The target was Immunity protein 50 of a polymorphic toxin system from Streptosporangiaceae: MGDDRYPGRLVLPLSFPGRRFRMWSYLPTHSELVLRTEFDPSAPHIELLFKPVHRIDLPVTMDGGLIIDVGDHPADDANTAVTFTVANDHFTGHVIADHLLLREEQRAKYSPFSLFHGYLRSDFTR

We began with this 63-residue minibinder: MIYDLILKYKGKEYIIKVMKPLEDGIKYTVEYEGIESDLFFSNKELRQGEKENSLRIVLKERN

Modelled complex:
């Protein structure tokens, strides 16, 4: 069971030492941000989906590993948005979003398509 | 709510219209002061921008 809990589904912090991440896509219709590892034939792809996103402040590329943690909680309990800190030894950034989902390729293989493709809409094809 | 995806580079803010990741870098189609143009950053330039914190993306609400 891949448990994507906190903030709301995953156990934070998440740590991806040595991995190179890049902004893969931003879909304005539903305000969805995907960060994806650059292709590495020795390691599976990892994708992080933030949705809905209310703010982004990140470098274009995130080389040298990645740590994702939670910042301060909102002062209002009715507010579901979370400030995610996104950082490594070279930068600090943030994403404000309601949810964070994590997917990784179960088998070491290259795929040009987002791992969230089939989960986002039923009309997507692989 | 309408958002702008903004590339911050060398003290300027460019509105990103298209982002195209390539094997050797990233190509952005951007708007700056009403003029649309392309910017290309090689993988080396991307790495240098990360180290210098001089190449960032922000999302802001459009007024």
């Amino acid at each position: 069971m891949g448990d994507d809990r906190y903030p709301g589904r995953l156990v934070l912090p998440l740590s991806f030492p040595g991995r190179r991440f890049r902004m893969w896509s931003y879909l304005p219709t539903h305000s969805e941000l995907v960060l994806r590892t650059e292709f590495d034939p020795s390691a599976p792809h990892i994708e992080l989906l933030f949705k809905p996103v209310h703010r982004i402040d990140l470098p274009v590329t995130m080389d040298g590993g990645l740590i994702i943690d939670v910042g301060d909680h909102p002062a209002d309990d009715a507010n579901t948005a979370v400030t995610f800190t996104v950082a490594n030894d070279h930068f600090t950034g943030h994403v404000i979003a309601d949810h964070l989902l994590l997917r990784e390729e179960q088998r070491a293989k290259y795929s040009p398509f987002s791992l969230f493709h089939g989960y986002l809409r039923s009309d997507f094809t692989r | 709510m309408i958002y702008d995806l903004i590339l911050k580079y060398k003290g300027k803010e460019y509105i990103i219209k298209v982002m195209k990741p390539l094997e050797d870098g990233i190509k952005y189609t951007v708007e700056y002061e009403g003029i649309e143009s392309d910017l290309f950053f090689s993988n080396k330039e991307l790495r240098q921008g990360e180290k210098e914190n001089s190449l960032r993306i922000v999302l802001k609400e459009r007024n």

The site lay along a target strand running from H54 to P59. Binder strand 5 paired with it, making backbone hydrogen bonds to target I56, L58 and the adjoining V60. Beside it lay the target strand from R22 to Y26 and the target loop that continued to D63.

Every structure and outcome here was computed, and none was confirmed by experiment. Each design was made from the best one so far, which we will call the parent.

## Design 1

First came I26->L/Y28->D/L55->R. Binder I26 rested on target R22, Y28 grazed target V60, and L55 both packed and paired its backbone with that valine. Predicted affinity fell far below the parent's, and no reliable pose emerged. Two new charges beside a hydrophobic valine were a plausible cause, though no replacement was tested alone.

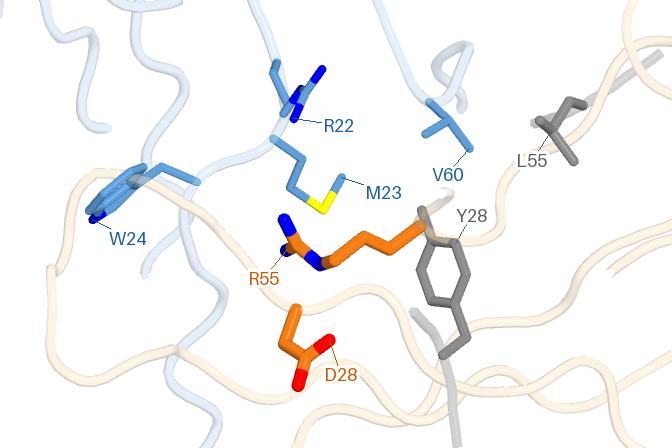
L55->R/Y28->D on the parent's pose near target R22, M23, W24 and V60, with old side chains gray, new ones orange and target residues blue. Throughout, dashed lines are the polar contacts of just the one model drawn; the description keeps to bonds found in a majority of the models.

## Design 2

In L55->I/L59->E, binder L55 had lain against target V60, and L59 among target Y26, V53, R55 and I56. The pair appeared to compromise modelled binding severely. The binder could not be placed with confidence, perhaps because glutamate brought a charge into a largely hydrophobic niche.

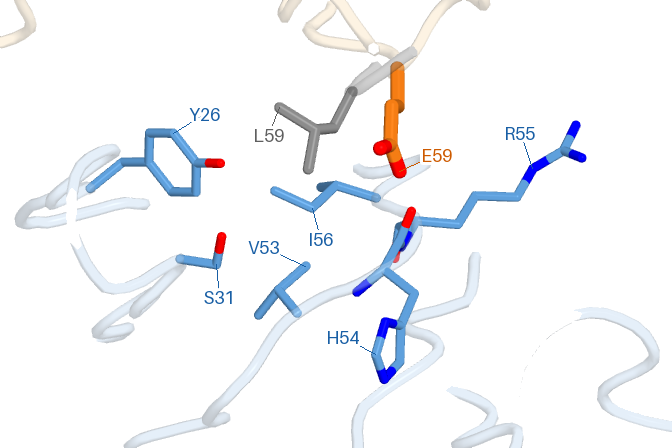
L59->E among target Y26, V53, R55 and I56.

## Design 3

Y3->N/L7->R changed binder strand 1, where Y3 leaned on target H54 and L7 brushed target V60. What this produced was much weaker predicted binding, with no dependable pose. Trading an aromatic ring and a leucine for polar groups may have cost packing at the interface or within the binder.

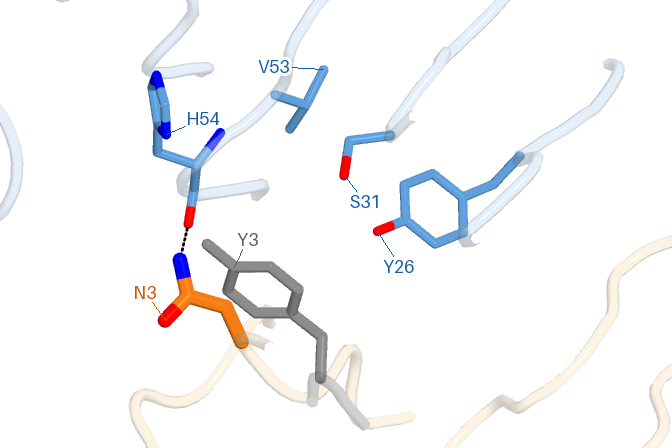
Y3->N beside target Y26, V53 and H54.

## Design 4

Next was Y3->A/L46->W/V58->I. Binder Y3 had met target H54, L46 had skimmed target R22, V60 and T61, and V58 had touched target D57. Computed association was strongly disfavored relative to the parent, and the pose was uncertain. Losing the tyrosine ring, or crowding the helix with tryptophan, could have been responsible.

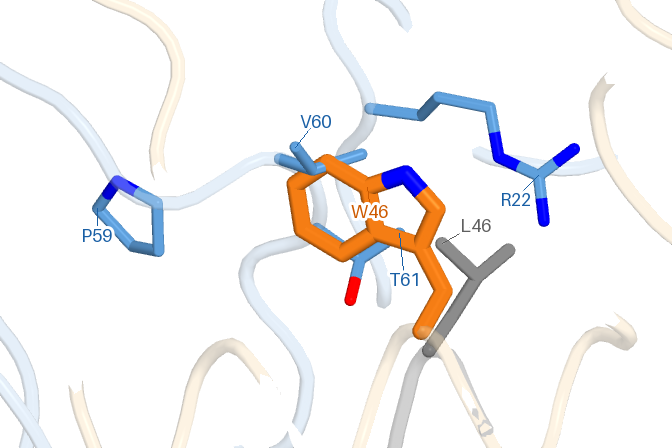
L46->W on the parent's pose, near target R22, V60 and T61.

## Design 5

L46->N/I57->Q replaced the same lightly engaged leucine along with binder I57, which sat against target M23 and V60. Recognition was predicted to deteriorate sharply. No convincing complex formed, possibly because amides shed water at a cost that these nonpolar side chains could not repay.

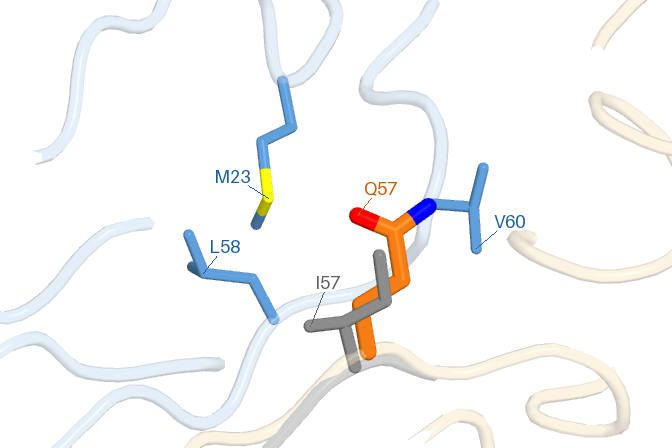
I57->Q on the parent's pose, with target M23, L58 and V60.

## Design 6

Before L5->M/E50->L/R56->K, binder L5 touched target Y26, E50 lay along target T61 to D63, and R56 formed a salt bridge with target D57. Predicted affinity roughly matched that of the parent, which was kept.

The pose, however, was different. Binder M5 met target G8, H99 and L101, L50 met target P52, and K56 just reached target T80. The tie therefore said little about how these replacements suited the original site.

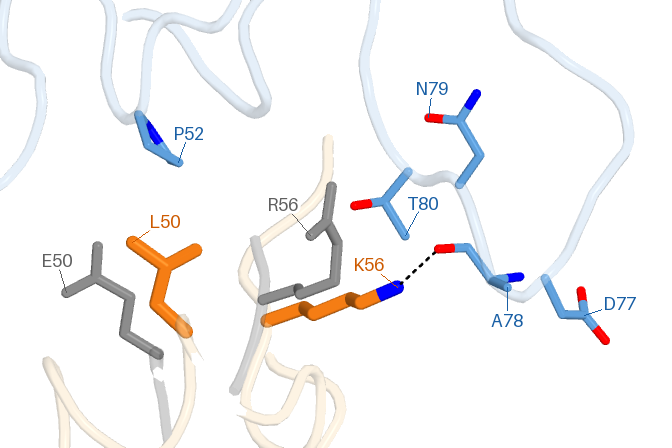
R56->K/E50->L near target P52 and D77 to T80, with the parent laid onto this design's pose.

## Design 7

L22->P/N43->K/E50->D altered two binder residues at the fringe of target R22, plus the glutamate beside target D63. It appeared to compromise computed binding badly, leaving no trustworthy pose. Proline could have distorted strand 2, lysine could have repelled the arginine, and aspartate kept a negative charge with less reach.

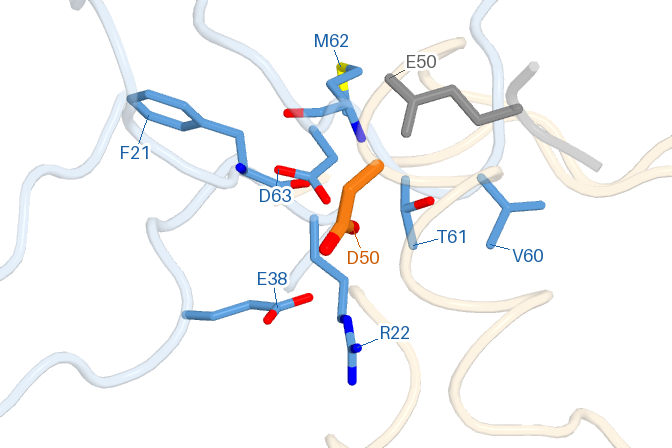
E50->D on the parent's pose, near target R22 and V60 to D63.

## Design 8

With L22->E/I26->L/V58->I, we changed binder L22 and I26, both near target R22, and V58, against target D57. The result was weaker predicted binding. Glutamate might have complemented the arginine, and the other replacements were conservative, but without a reliable pose the loss went unexplained.

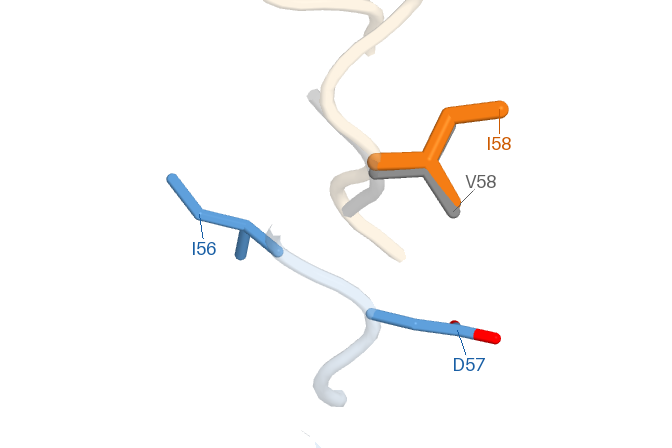
V58->I beside target I56 and D57.

## Design 9

Y3->H/L59->P replaced the tyrosine on target H54 and the leucine whose backbone paired with target I56. Modelled association was heavily disfavored relative to the parent, and placement was uncertain. Proline lacks a backbone amide hydrogen and fits strands poorly, so it probably disturbed the pairing.

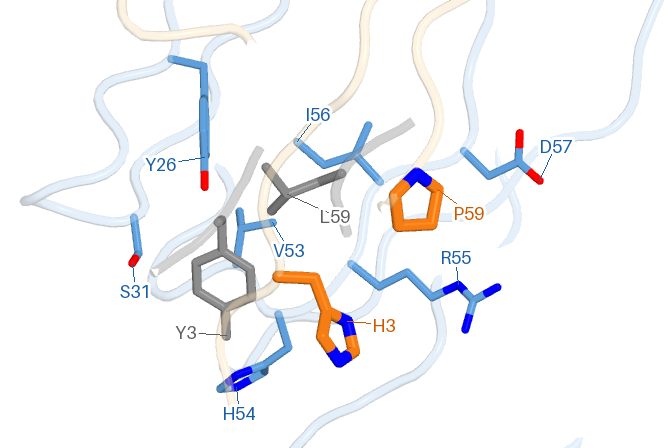
L59->P/Y3->H around target Y26, H54 and I56.

## Design 10

In E50->D/R56->A, binder E50 had hydrogen-bonded to the backbone of target D63, while R56 had engaged target D57, L58, P59 and T92. Predicted recognition deteriorated greatly, with no settled pose. Alanine could supply neither arginine's salt bridge nor its long packing surface, although the shorter acid may have contributed too.

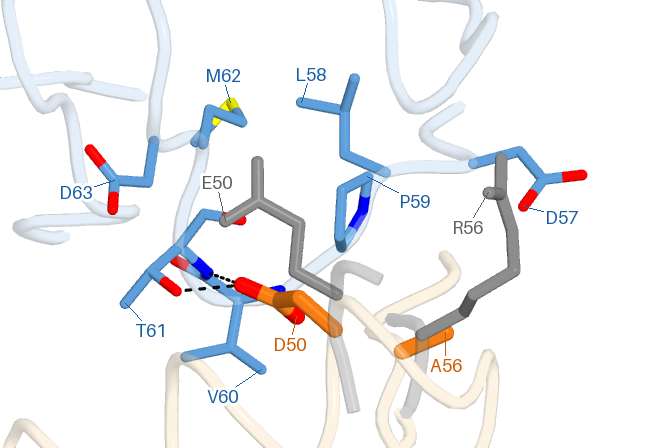
E50->D/R56->A along target D57 to D63.

## Design 11

Then came K20->E/E50->Q. Binder K20 had no steady partner, and E50 held its negative charge close to target D63. Predicted affinity increased, and this design became the parent.

Binder Q50 kept the loop packing and the hydrogen bond without the like charge, while E20 only grazed target Y119. Binder K17 and M19 gained backbone bonds to target F124 and S122, respectively, and V18 met target R121, though M19 left target M23. Either charge relief or these strand 2 contacts might have helped.

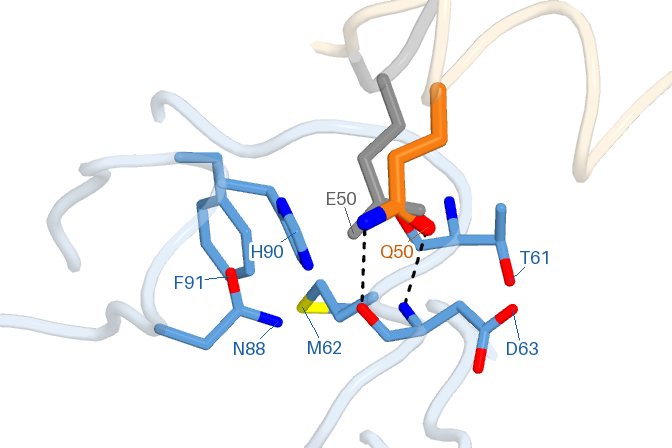
E50->Q beside target T61, M62, D63 and F91.

## Design 12

Before M19->F/Y28->F/I35->K, binder M19 touched target S25 and S122, Y28 scarcely reached target V60, and I35 had no steady contact. The combination appeared to boost modelled binding greatly, and it was carried forward as the parent.

Binder F19 spread across target M23, W24, S25 and Y26, F28 settled onto target V60, and K35 stayed unengaged. The backbone of binder L22 gained a hydrogen bond to target R22, while binder residues 16 to 18 lost contacts with target R121 and F124. Fuller aromatic packing was the likely benefit, but neither ring could be credited alone.

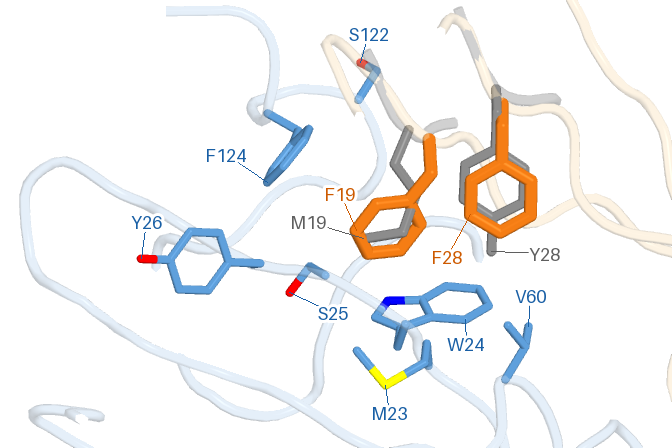
M19->F/Y28->F with target M23 to Y26 and V60.

## Design 13

F28->E/R56->A/I57->Q replaced the ring on target V60, the arginine bridging to target D57, and the isoleucine on target M23 and V60. This produced far weaker predicted binding, in a different pose. Binder E28 had no steady partner, and A56 and Q57 merely brushed target T80. Removing hydrophobic packing and the salt bridge together probably undid the original fit.

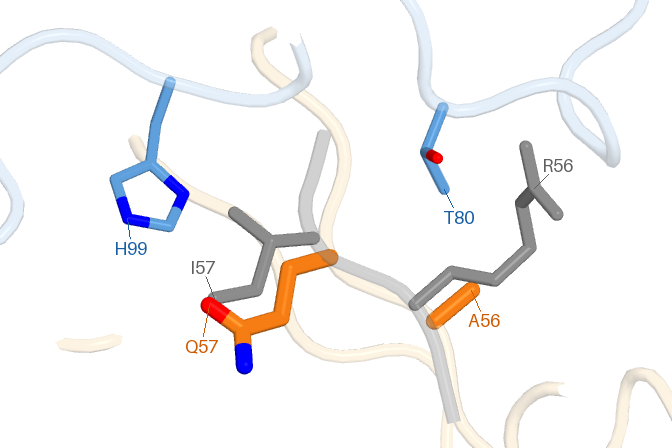
R56->A/I57->Q near target T80 and H99, with the parent laid onto this design's pose.

## Design 14

In R47->H/R56->V, binder R47 had touched target D63 near the like-charged target R20, and R56 had bonded to target D57 and T92. Computed association was disfavored relative to the parent.

Binder H47 still met target D63, but V56 only skimmed target D57 to V60. Binder L22 also lost its bond to target R22, and L46 its contact with target T61. The missing arginine bonds plausibly outweighed any relief of repulsion.

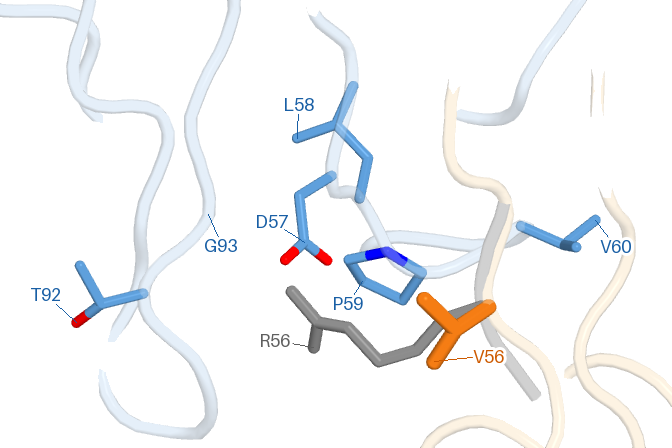
R56->V beside target D57 to V60 and T92.

## Design 15

F28->Y/L55->I changed two binder residues lying against target V60. Recognition was expected to deteriorate steeply. Binder I55 kept its packing and backbone bond, and Q50 added contacts with target M62 and H90, but Y28 now only grazed the valine. The hydroxyl may have suited this nonpolar spot poorly, though the contacts hardly explained so large a loss.

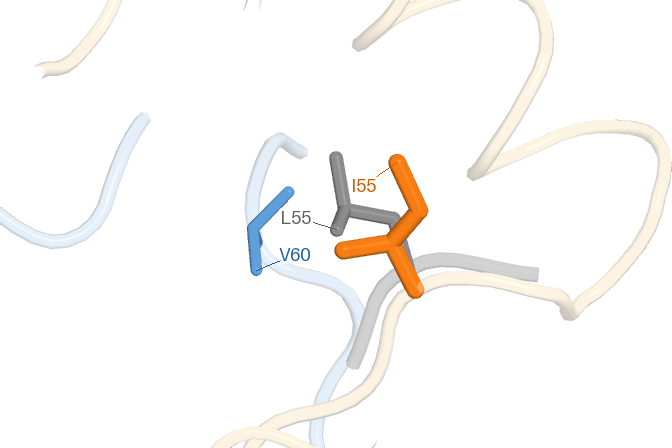
L55->I next to target V60.

## Design 16

Before E20->V/R47->E/Q50->E, binder E20 had no steady contact, R47 touched target D63, and Q50 met target T61 to D63 and F91. Predicted affinity was about level, so the parent stayed.

Binder V20 reached target F124, E47 disengaged, and E50 added a hydrogen bond to target T61. Binder L22 lost its bond to target R22, and L46 left target V60. Gains and losses may have cancelled, and neither replacement from design 11 looked indispensable here.

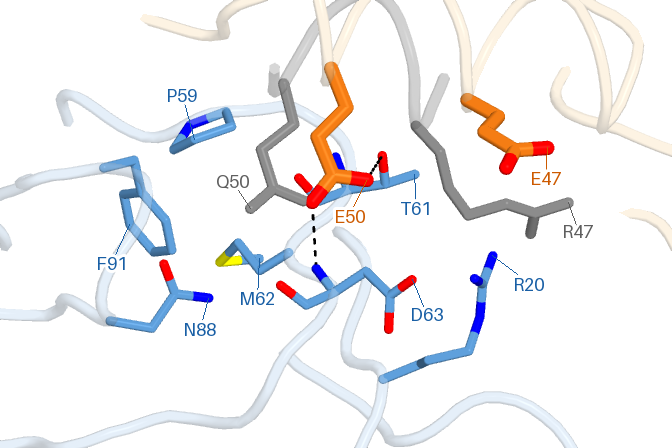
Q50->E/R47->E near target R20, T61 and D63.

## Design 17

E20->F/L22->V/L59->V involved the unengaged binder E20, L22 with its backbone bond to target R22, and L59 in the niche by target Y26. It appeared to compromise predicted binding severely. Binder F20 found no steady partner and V22 kept the bond. Binder V59 stayed paired with target I56 but lost target Y26 and V53, suggesting that valine was too short.

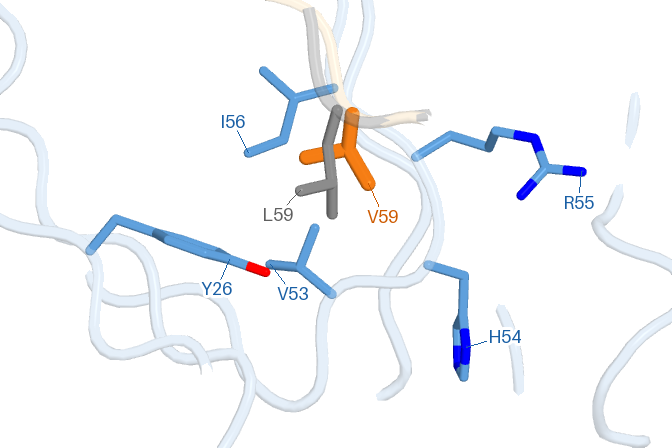
L59->V among target Y26, V53, R55 and I56.

## Design 18

In L7->V/G25->N/L55->M, binder L7 had brushed target V60, L55 had packed against it, and the G25 backbone had bonded to target R22. What followed was much weaker computed binding and no credible pose. A side chain in place of glycine may have strained the backbone, or packing around the valine may have suffered.

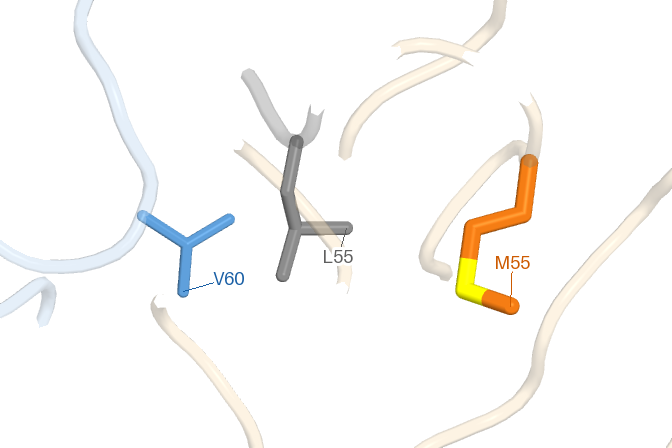
L55->M on the parent's pose, beside target V60.

## Design 19

Before E23->L/F28->M/L59->M, binder E23 lightly touched target R22 and Y110, F28 covered target V60, and L59 filled its niche by target Y26. Predicted association was strongly disfavored relative to the parent.

Binder L23 packed against target F39 and Y110, both methionines kept the old contacts, and M59 added target H54. Binder L5 gained target M23, but Y3 lost target H54, and F19 lost target S25 and Y26. The flexible methionines may have unsettled the neighboring rings.

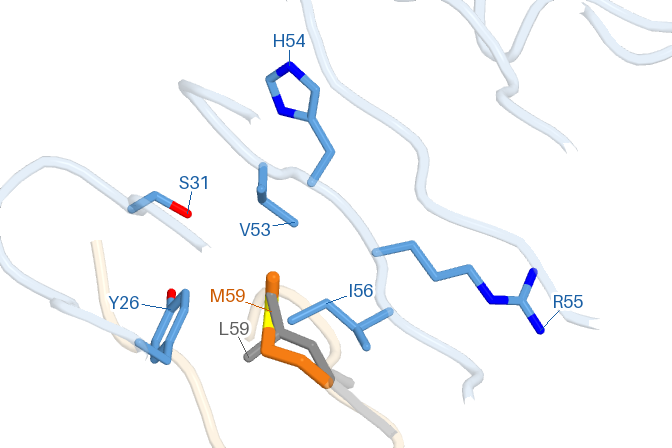
L59->M among target Y26 and V53 to I56.

## What the predictions favored

The best overall was design 12, carrying M19->F/K20->E/Y28->F/I35->K/E50->Q. It had a confidently modelled interface and was predicted to bind far better than the start.

Its sequence was: MIYDLILKYKGKEYIIKVFEPLEDGIKFTVEYEGKESDLFFSNKELRQGQKENSLRIVLKERN

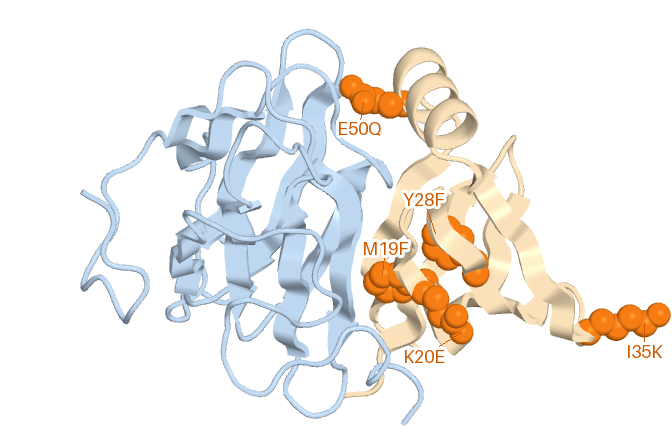
The whole final complex, with the target pale blue, the binder pale orange and side chains that differ from the start as orange spheres.

Because replacements always came in groups, the lessons for single positions remained inferences. The predictions favored a binder strand paired with target I56, L58 and V60, carrying leucine at 55, isoleucine at 57 and leucine at 59 for hydrophobic packing, and arginine at 56 to reach target D57 and T92.

Around that strand, they favored phenylalanine at binder 19 over target M23 to Y26, phenylalanine at 28 on target V60, and tyrosine at 3 against target H54. Binder position 50 accommodated glutamine or glutamate along the target loop, and the backbones of binder L22 and G25 held target R22.

They disfavored designs with charged or polar groups in the hydrophobic positions, proline in a strand, aspartate at binder 50, or a small residue at 56. Even designs with conservative replacements at binder 55 or 59 fared poorly, so this target seemed to want the particular shape of each side chain as well as its hydrophobicity.